# Side-chain substitutions in a nanobody directed at an NleG effector

The target was an NleG family protein, a type III secretion effector from Escherichia. Its binding site consisted largely of loops, bordered by helix and strand. All structures and binding effects described here were computed rather than measured, and may be mistaken.

Target sequence: ENMELLSNYQLEELLDKIEVCAFNVEHAQLQVPESLRTCPVTLCEPEDGVFMRNSMNSNVCMLYDKMALIYLVKARAAHPLSRESIAVSMIVGRDNCAFDSDRGNFVLKN

Starting nanobody (VHH): QVQLVESGGGMVQPGGSLRLSCAASGFTFSNYGMSWVRRAPGKGPEWVSDIFPPPEFIYYADSVKGRFTISRDNAKNTLYLQMNSLKPEDTALYYCVKGDFENDELSVSWGQGTQVTVSS

Structure prediction before any mutation:
């Protein structure tokens, strides 16, 4: 059902957004607990990472392995955490997320 | 309450095959994606494969693609990993893993693992 919401146009837009938003994790020097540098899909620290919101209505993000996320999107898989269709607005640039120590999560900036 | 119990590990020569099983209980198995993750001696976790709930999708790490096959039987609440053409570098403790997401928190449940040893 959710796969029917991913048109070819939406697929191209998602892939483009992932490429634009991806960053080298080591160079970003993320000073956060190991669990937050771990991709929820691969359970490993990514070399190239991308932030994705936990759901359409969440301001909390997780760090994903770039290639795993590309694979999920090409396969039209559901969001691994929320089970929603993956939407372009869920993919967030490096500078648009920051670690919030009070919450213990990456959170969208204003 | 989540319980994941792996079995089917053992010793095998290079080129051999093994089939791992994971008996799951304490949750609605068919609603969750499941993973195999392995840990070689002295190393951190290495992701092996995922299987997502319907519409079913399966993903493999490059190091095992073409040799390993993940599957599930929702009627038996069981996850499987068929491992063919085994290599010494596949030697590891293999874990069945379940993610659980609630209130913006990801928690991960691990089985106890089953040992696979590939040696001549």
């Amino acid at each position: 059902e959710n796969m029917e919401l991913l048109s070819n146009y939406q697929l191209e837009e998602l892939l483009d957004k992932i490429e634009v938003c991806a960053f080298n994790v080591e160079h970003a020097q993320l000073q956060v607990p190991e669990s937050l540098r771990t991709c929820p899909v691969t359970l490993c620290e990514p070399e190239d990472g991308v932030f994705m919101r936990n759901s359409m209505n969440s301001n909390v993000c997780m760090l994903y392995d770039k290639m795993a996320l590309i694979y999920l999107v090409k396969a039209r898989a559901a969001h691994p955490l929320s089970r929603e269709s993956i939407a372009v607005s869920m993919i967030v640039g490096r500078d648009n997320c920051a670690f919030d120590s009070d919450r213990g999560n990456f959170v969208l900036k204003n | 309450q989540v319980q994941l119990v792996e079995s089917g590990g053992g010793m095998v020569q290079p080129g051999g095959s093994l089939r791992l099983s994971c008996a799951a209980s304490g949750f609605t198995f068919s609603n969750y994606g499941m993973s195999w993750v392995r840990r070689a001696p002295g190393k951190g976790p290495e992701w092996v494969s995922d299987i997502f709930p319907p519409p079913e999708f399966i993903y493999y790490a490059d190091s095992v693609k073409g040799r390993f096959t993940i599957s599930r039987d929702n009627a038996k609440n069981t996850l499987y990993l068929q491992m063919n053409s085994l290599k010494p570098e596949d030697t590891a403790l293999y874990y069945c893993v379940k993610g659980d997401f609630e209130n913006d928190e990801l928690s991960v449940s691990w089985g106890q693992g089953t040992q696979v040893t590939v040696s001549s």

Numbering ran sequentially along each chain, without an antibody scheme. Initially, the binder's CDR2 loop lay against the target helix carrying Tyr71, while CDR3 reached target Pro40, Met62 and Leu81. Each round altered the running best, beginning with this nanobody.

## Round 1: aspartate 50 to arginine, aspartate 104 to threonine

Binder Asp50, which grazed target Val41, became arginine, and Asp104, which rested on target Val60, became threonine. When both were introduced, predicted binding was weakened. No reliable pose emerged, leaving the cause unresolved.

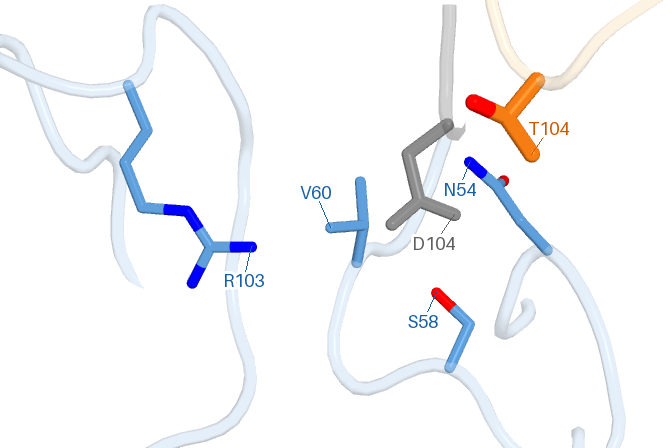
Aspartate 104 to threonine beside target Asn54, Ser58 and Val60, with the old side chain gray, the new orange and target residues blue. Each close-up shows one of several predicted models, with close polar atoms joined by dashes; the text counts only contacts that most of the models share.

## Round 2: asparagine 103 to glycine

Binder Asn103 had no stable contact with the target. Following its replacement by glycine, the nanobody was expected to bind less tightly. Its placement was uncertain, but glycine may have made CDR3 too flexible.

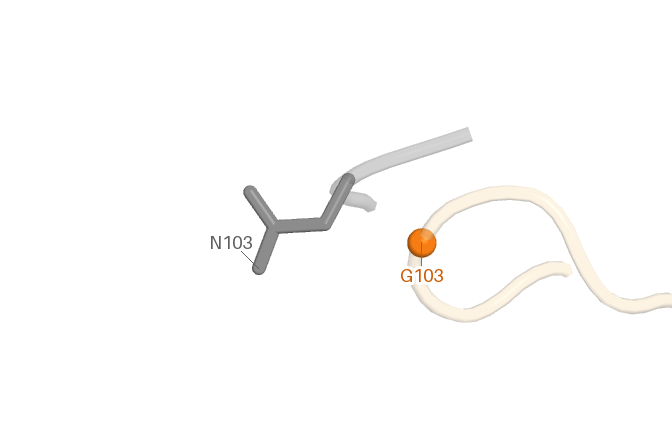
Asparagine 103 to glycine, with no target residue near enough to draw.

## Round 3: phenylalanine 57 to leucine, leucine 106 to isoleucine

Binder Phe57 lay against target Tyr71, Ala75 and Ala77, and Leu106 against target Pro40 and Met62. The Leu57/Ile106 variant behaved in the prediction as a compromised binder. It lacked a dependable pose, although both replacements were hydrophobic, suggesting that shape mattered at one or both positions.

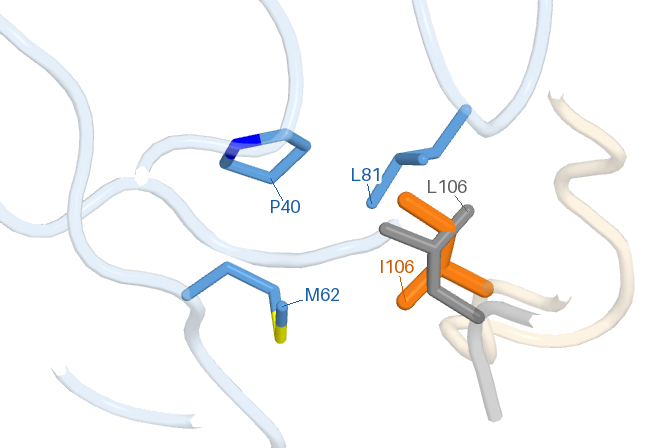
Leucine 106 to isoleucine, overlaid on the earlier pose, with target Pro40, Met62 and Leu81.

## Round 4: proline 55 to asparagine, leucine 106 to lysine

Asparagine replaced binder Pro55, which had no consistent partner, and lysine replaced Leu106 at target Pro40 and Met62. Taken together, these appeared to disfavor predicted binding strongly. The complex was poorly defined; a charge in a nonpolar patch or a loosened CDR2 could have been responsible.

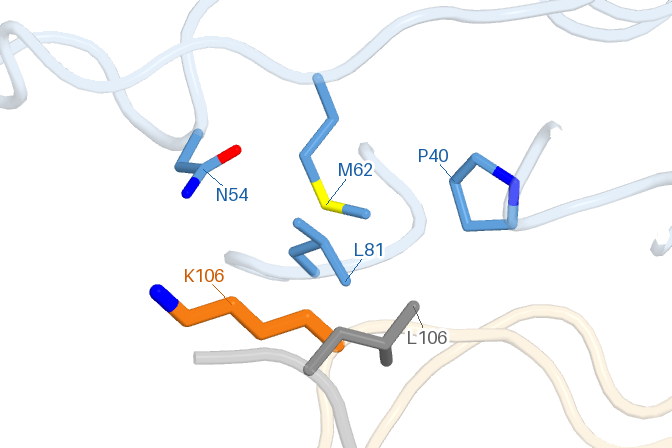
Leucine 106 to lysine near target Pro40, Met62 and Leu81.

## Round 5: asparagine 31 to aspartate, phenylalanine 101 to leucine

Binder Asn31 brushed target Arg83, while Phe101 contacted target Asn54 and Leu81. Here their replacement by aspartate and leucine lowered computed binding. With no trustworthy pose, loss of the broad aromatic surface was only a possible explanation.

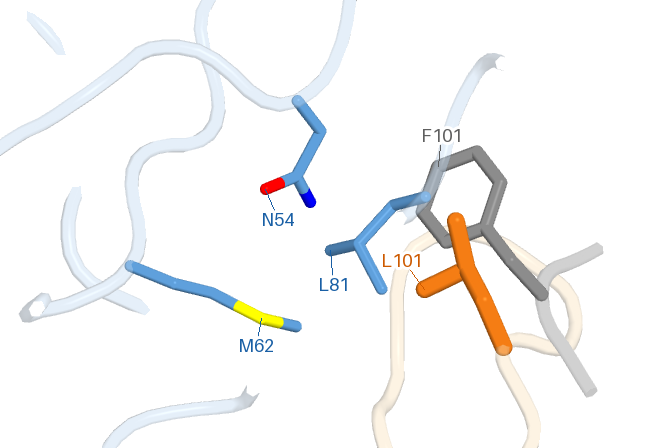
Phenylalanine 101 to leucine near target Asn54, Met62 and Leu81.

## Round 6: phenylalanine 57 to tryptophan, phenylalanine 101 to glutamine

Binder Phe57 covered target Tyr71, Ala75 and Ala77, and Phe101 met target Asn54 and Leu81. When tryptophan and glutamine were introduced, modelled binding was greatly weakened. The binder could not be placed reliably. Excess bulk at 57 or lost hydrophobicity at 101 might have contributed.

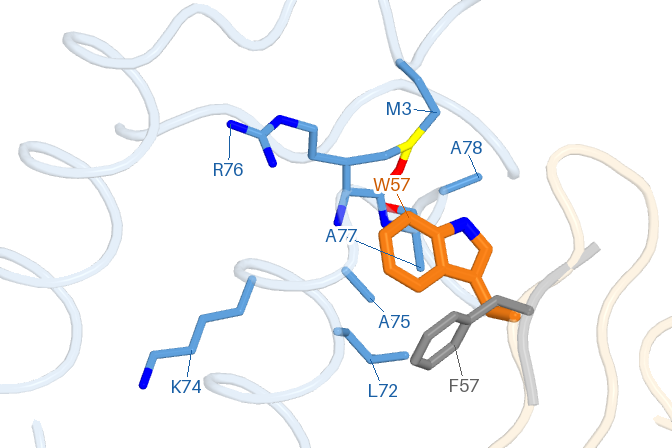
Phenylalanine 57 to tryptophan, overlaid on the earlier pose, with target Leu72, Ala75 and Ala77.

## Round 7: tyrosine 32 to leucine

Tyr32, in the binder's CDR1, made no persistent target contact. Following its substitution by leucine, the nanobody was predicted to bind far more tightly and became the running best. Leu32 lightly touched target Pro40, Pro80 and Leu81. Binder Phe101 exchanged target Asn54 for Met62, and binder Leu106 gained target Thr38. A smaller, nonpolar residue may have helped this version of CDR3 settle, although such light contacts hardly explained the size of the gain.

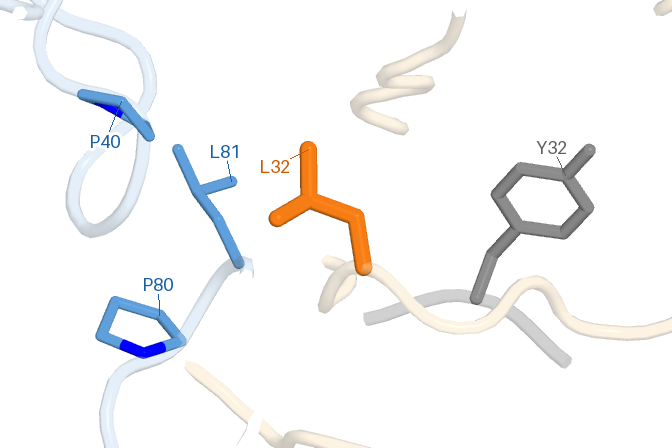
Tyrosine 32 to leucine, the old binder overlaid on the new pose, with target Pro40, Pro80 and Leu81.

## Round 8: aspartate 50 to lysine, isoleucine 58 to valine

Binder Asp50 skimmed target Val41 and Thr42, and Ile58 just reached target Tyr71. The Lys50/Val58 variant was modelled as a severely compromised binder. Lys50 grazed target Pro40, Val41 and Leu43, Val58 held no contact, and binder Phe57 lost target Leu72. Either lysine's charge among nonpolar groups or a looser fit against the helix was a plausible cause.

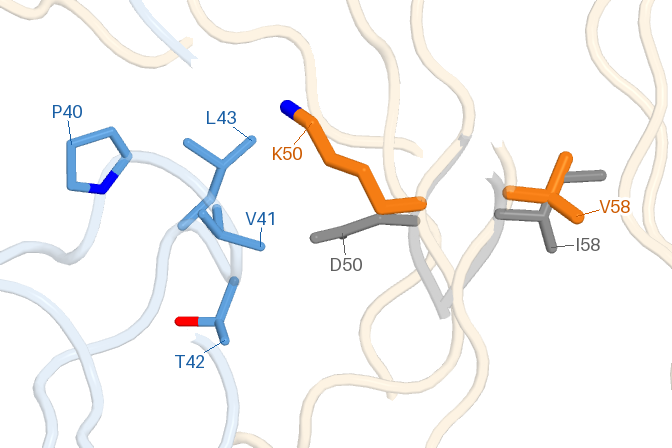
Aspartate 50 to lysine and isoleucine 58 to valine, with target Pro40 through Leu43.

## Round 9: leucine 32 to arginine, proline 54 to valine

Arginine replaced binder Leu32, which bordered target Pro40, Pro80 and Leu81, and valine replaced Pro54, which brushed target Arg83. As a pair, they appeared to disfavor computed binding heavily. No clear pose remained. Arginine may have suited its nonpolar surroundings poorly, or CDR2 may have needed proline's rigidity.

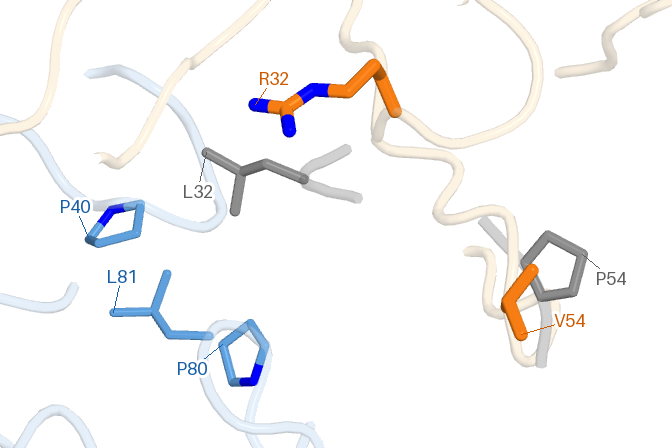
Leucine 32 to arginine and proline 54 to valine, overlaid on the earlier pose, with target Pro40, Pro80 and Leu81.

## Round 10: glutamate 105 to arginine, leucine 106 to phenylalanine

Binder Glu105 had no regular partner, whereas Leu106 contacted target Thr38, Pro40 and Met62. Here arginine at 105 and phenylalanine at 106 raised predicted binding, and both were carried forward.

Arg105 hydrogen-bonded to the backbone of target Arg103, and Phe106 spanned target Pro40, Leu43, Met62 and Leu81. The backbones of binder Pro53 and Asp104 gained hydrogen bonds to target Arg83 and Asn54, respectively. Binder Phe101 returned from target Met62 to Asn54, while binder Val37 and Phe52 lost target Cys44 and Val41. Fuller hydrophobic coverage and the new polar contacts could both have helped.

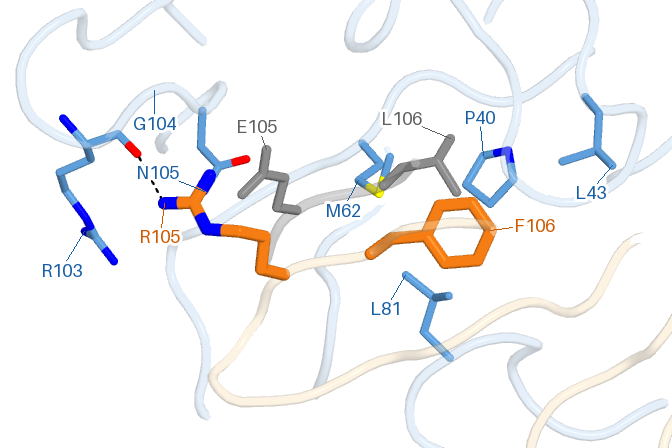
Leucine 106 to phenylalanine and glutamate 105 to arginine, with target Leu43, Met62, Leu81 and Arg103.

## Round 11: phenylalanine 106 to valine

Binder Phe106 bridged target Pro40, Leu43, Met62 and Leu81. When valine was introduced there, predicted binding was sharply weakened. Val106 kept only target Pro40 and Met62, and the backbone hydrogen bonds of binder Pro53 and Asp104 disappeared. Valine was probably too short to span the patch and support the surrounding interface.

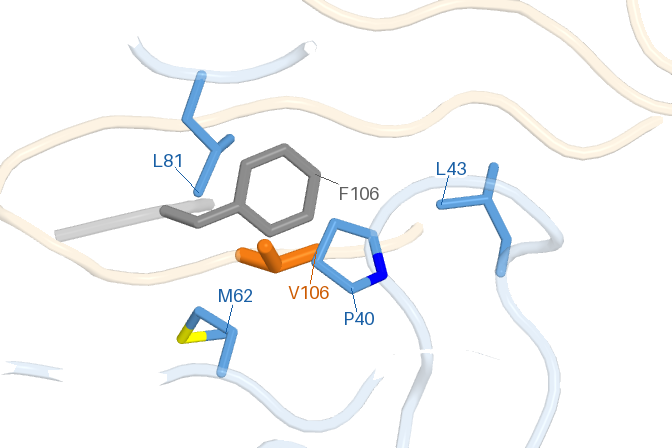
Phenylalanine 106 to valine among target Pro40, Leu43, Met62 and Leu81.

## Round 12: tyrosine 59 to arginine

Binder Tyr59 lay across target Val41, Ala68 and Tyr71. Following its change to arginine, the nanobody was expected to bind much less tightly. Arg59 retained the helix contacts but lost target Val41, and hydrogen bonds to target Asn54, Ser58 and Arg83 were lost elsewhere. The flat ring seemingly linked helix and loop better than a flexible, charged chain.

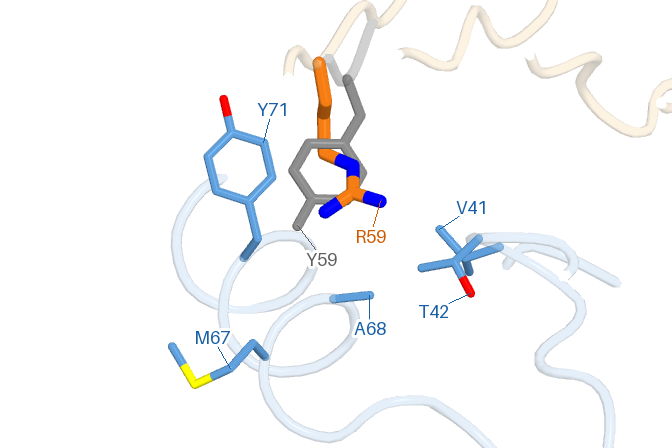
Tyrosine 59 to arginine near target Val41, Ala68 and Tyr71.

## Round 13: phenylalanine 57 to alanine, aspartate 104 to glycine

Binder Phe57 covered target Tyr71, Leu72, Ala75 and Ala77. Binder Asp104 hydrogen-bonded to target Asn54 and Ser58 and rested on Val60. The Ala57/Gly104 variant behaved computationally as a much poorer binder. It had no credible pose, perhaps because side chains had been stripped from two separate contact regions.

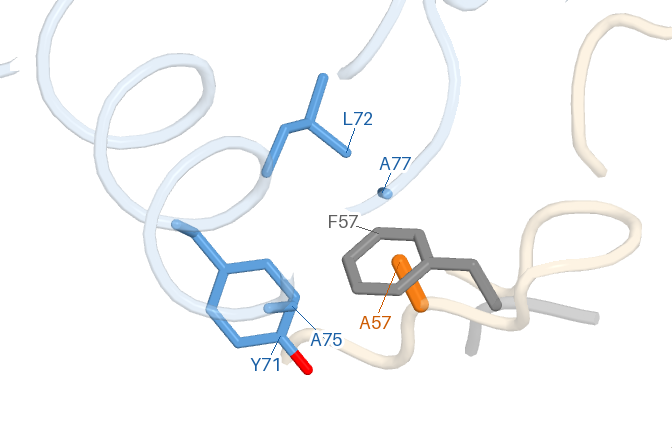
Phenylalanine 57 to alanine beside target Tyr71, Leu72, Ala75 and Ala77.

## Round 14: phenylalanine 52 to tryptophan, aspartate 104 to phenylalanine

Tryptophan replaced binder Phe52 against target Pro80, and phenylalanine replaced Asp104 at target Asn54, Ser58 and Val60. Taken jointly, they appeared highly unfavorable to predicted binding. The geometry was uncertain, but crowding or the loss of aspartate's hydrogen bonds could have been the reason.

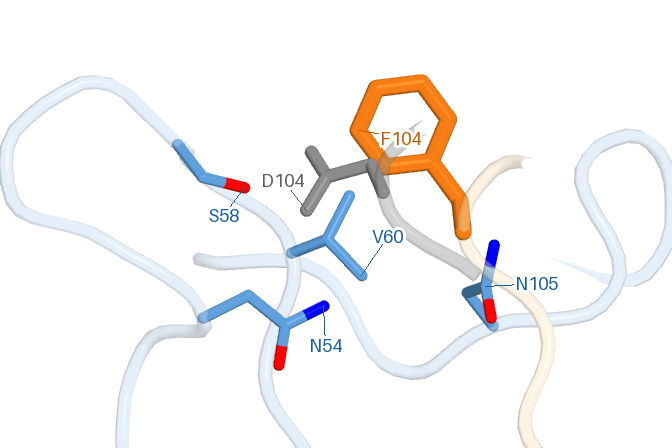
Aspartate 104 to phenylalanine near target Asn54, Ser58 and Val60.

## Round 15: phenylalanine 101 to methionine, aspartate 104 to threonine

Binder Phe101 contacted target Asn54 and Leu81, and Asp104 engaged target Asn54, Ser58 and Val60. Here methionine and threonine in their places lowered modelled binding substantially. The pose shifted: Met101 met target Met62 and Leu81, Thr104 hydrogen-bonded to target Asn105, and binder Phe106 lost target Leu81. Releasing target Asn54 at both positions may have unseated CDR3.

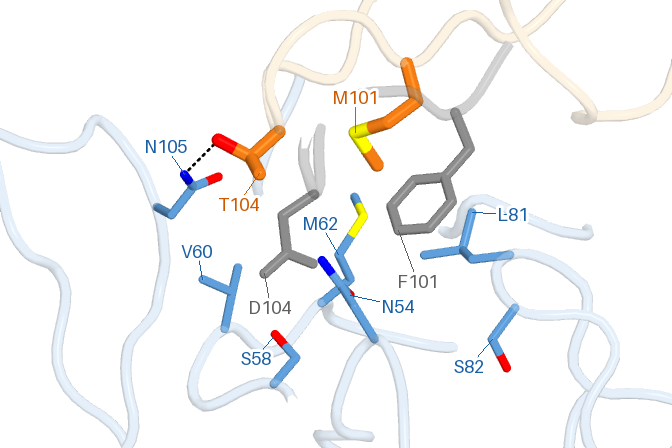
Aspartate 104 to threonine and phenylalanine 101 to methionine, with target Asn54, Met62, Leu81 and Asn105.

## Round 16: leucine 32 to tyrosine, glycine 99 to leucine

Binder Leu32 grazed target Pro80 and Leu81, while Gly99 had no lasting contact. When Tyr32 and Leu99 were introduced, predicted binding was improved, giving a new running best. Tyr32 made no stable contact, Leu99 took over target Leu43 from binder Val97, and binder Pro55 gained target Ala78. The new hydrophobic contact may have made leucine at 32 dispensable, but the substitutions were not tested separately in this background.

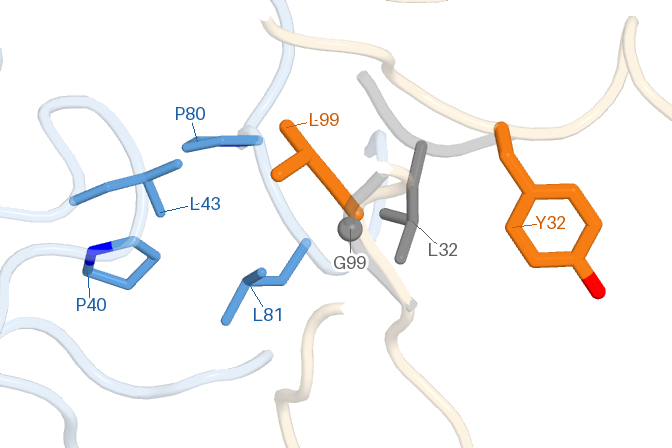
Glycine 99 to leucine and leucine 32 to tyrosine, with target Pro40, Leu43, Pro80 and Leu81.

## Round 17: proline 54 to tryptophan, phenylalanine 57 to tryptophan

Binder Pro54 brushed target Arg83, and Phe57 covered target Tyr71, Leu72, Ala75 and Ala77. Following substitution of both by tryptophan, the nanobody was predicted to bind less tightly. Trp54 leaned on target Arg83 and formed a backbone hydrogen bond with target Ala78, but binder Pro55 lost both partners. Trp57 gained target Val41 while leaving Tyr71 and Ala75. The larger rings apparently displaced more useful contacts than they added.

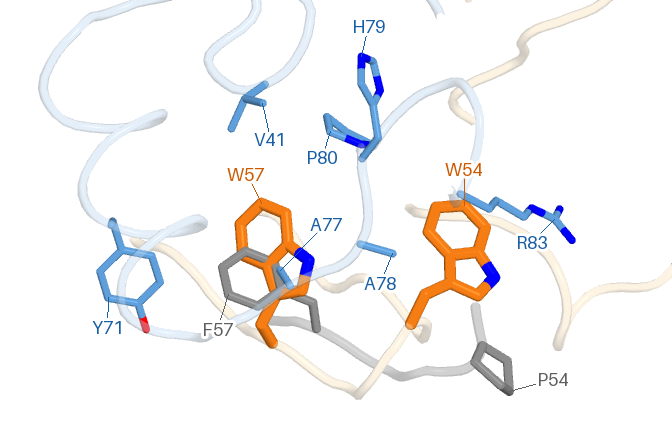
Phenylalanine 57 and proline 54 to tryptophan, with target Val41, Tyr71, Ala78 and Arg83.

## Round 18: glutamate 56 to serine

Binder Glu56 did not consistently touch the target. The serine variant behaved in the prediction as roughly equivalent to the running best and was not retained. Ser56 likewise found no partner, suggesting that this side chain contributed little.

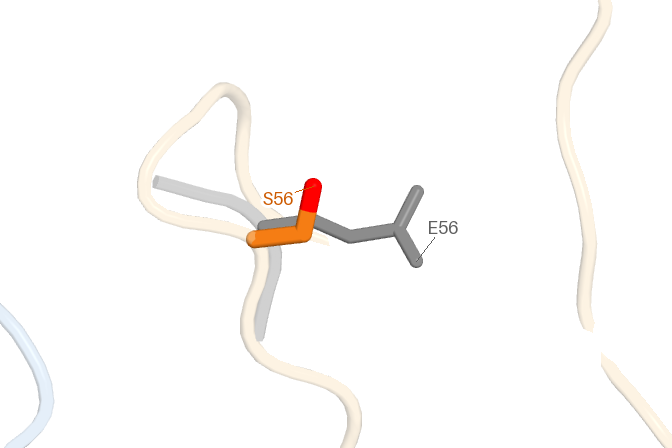
Glutamate 56 to serine, with no target residue within drawing range.

## Round 19: aspartate 104 to glycine

Binder Asp104 hydrogen-bonded to target Asn54 and Ser58 and lay against Val60. Taken on its own, its replacement by glycine appeared to disfavor predicted binding strongly. Only the backbone bond to target Asn54 survived. The aspartate side chain therefore probably anchored CDR3, consistent with the poorer predictions for every paired substitution that removed it.

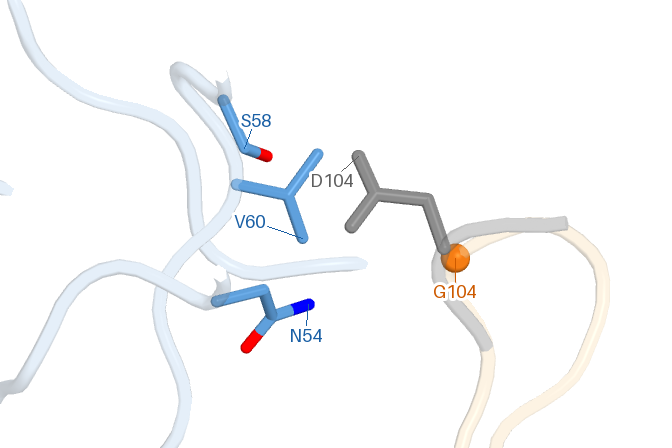
Aspartate 104 to glycine beside target Asn54, Ser58 and Val60.

## The resulting design and the target's preferences

The best design overall came from round 16 and was predicted to bind far better than the start, with a confidently modelled interface. It carried glycine 99 to leucine, glutamate 105 to arginine and leucine 106 to phenylalanine, position 32 having returned to tyrosine.

Final sequence: QVQLVESGGGMVQPGGSLRLSCAASGFTFSNYGMSWVRRAPGKGPEWVSDIFPPPEFIYYADSVKGRFTISRDNAKNTLYLQMNSLKPEDTALYYCVKLDFENDRFSVSWGQGTQVTVSS

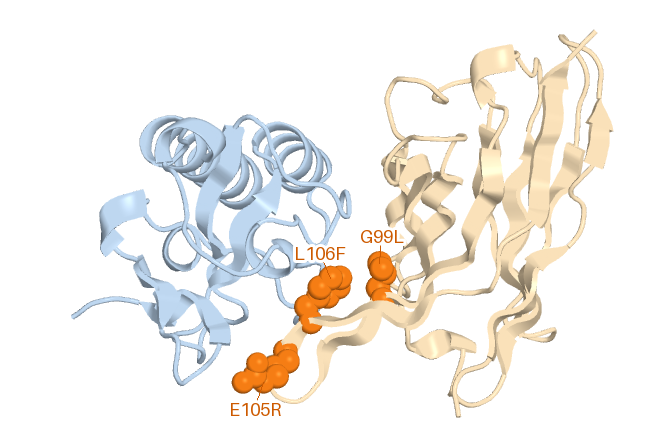
The final complex, with the target pale blue, the binder pale orange and side chains differing from the start as orange spheres.

The predictions favored hydrophobic coverage combined with specific hydrogen bonds. Single substitutions gave the clearest support to three binder residues: Phe106 across target Pro40, Leu43, Met62 and Leu81; Tyr59 between target Val41 and the helix; and Asp104 at target Asn54 and Ser58. Paired substitutions less directly supported binder Phe57 on the helix, Phe101 at target Asn54 and Leu81, Leu99 at target Leu43, and Arg105 at the backbone of target Arg103. Binder Trp47 covered target Thr42 and Leu43, Phe52 met target Pro80, and the backbones of binder Pro53 and Pro55 held target Arg83.

The predictions disfavored shrinking the binder's aromatic contacts, replacing Asp104 or placing glycine at 103. Variants with positive charge at binder positions 32, 50, 59 or 106, or tryptophan at 52, 54 or 57, also fared worse, though mostly in pairs. Overall, they favored rings sized to the target's nonpolar patches, with charged side chains placed where they could form hydrogen bonds.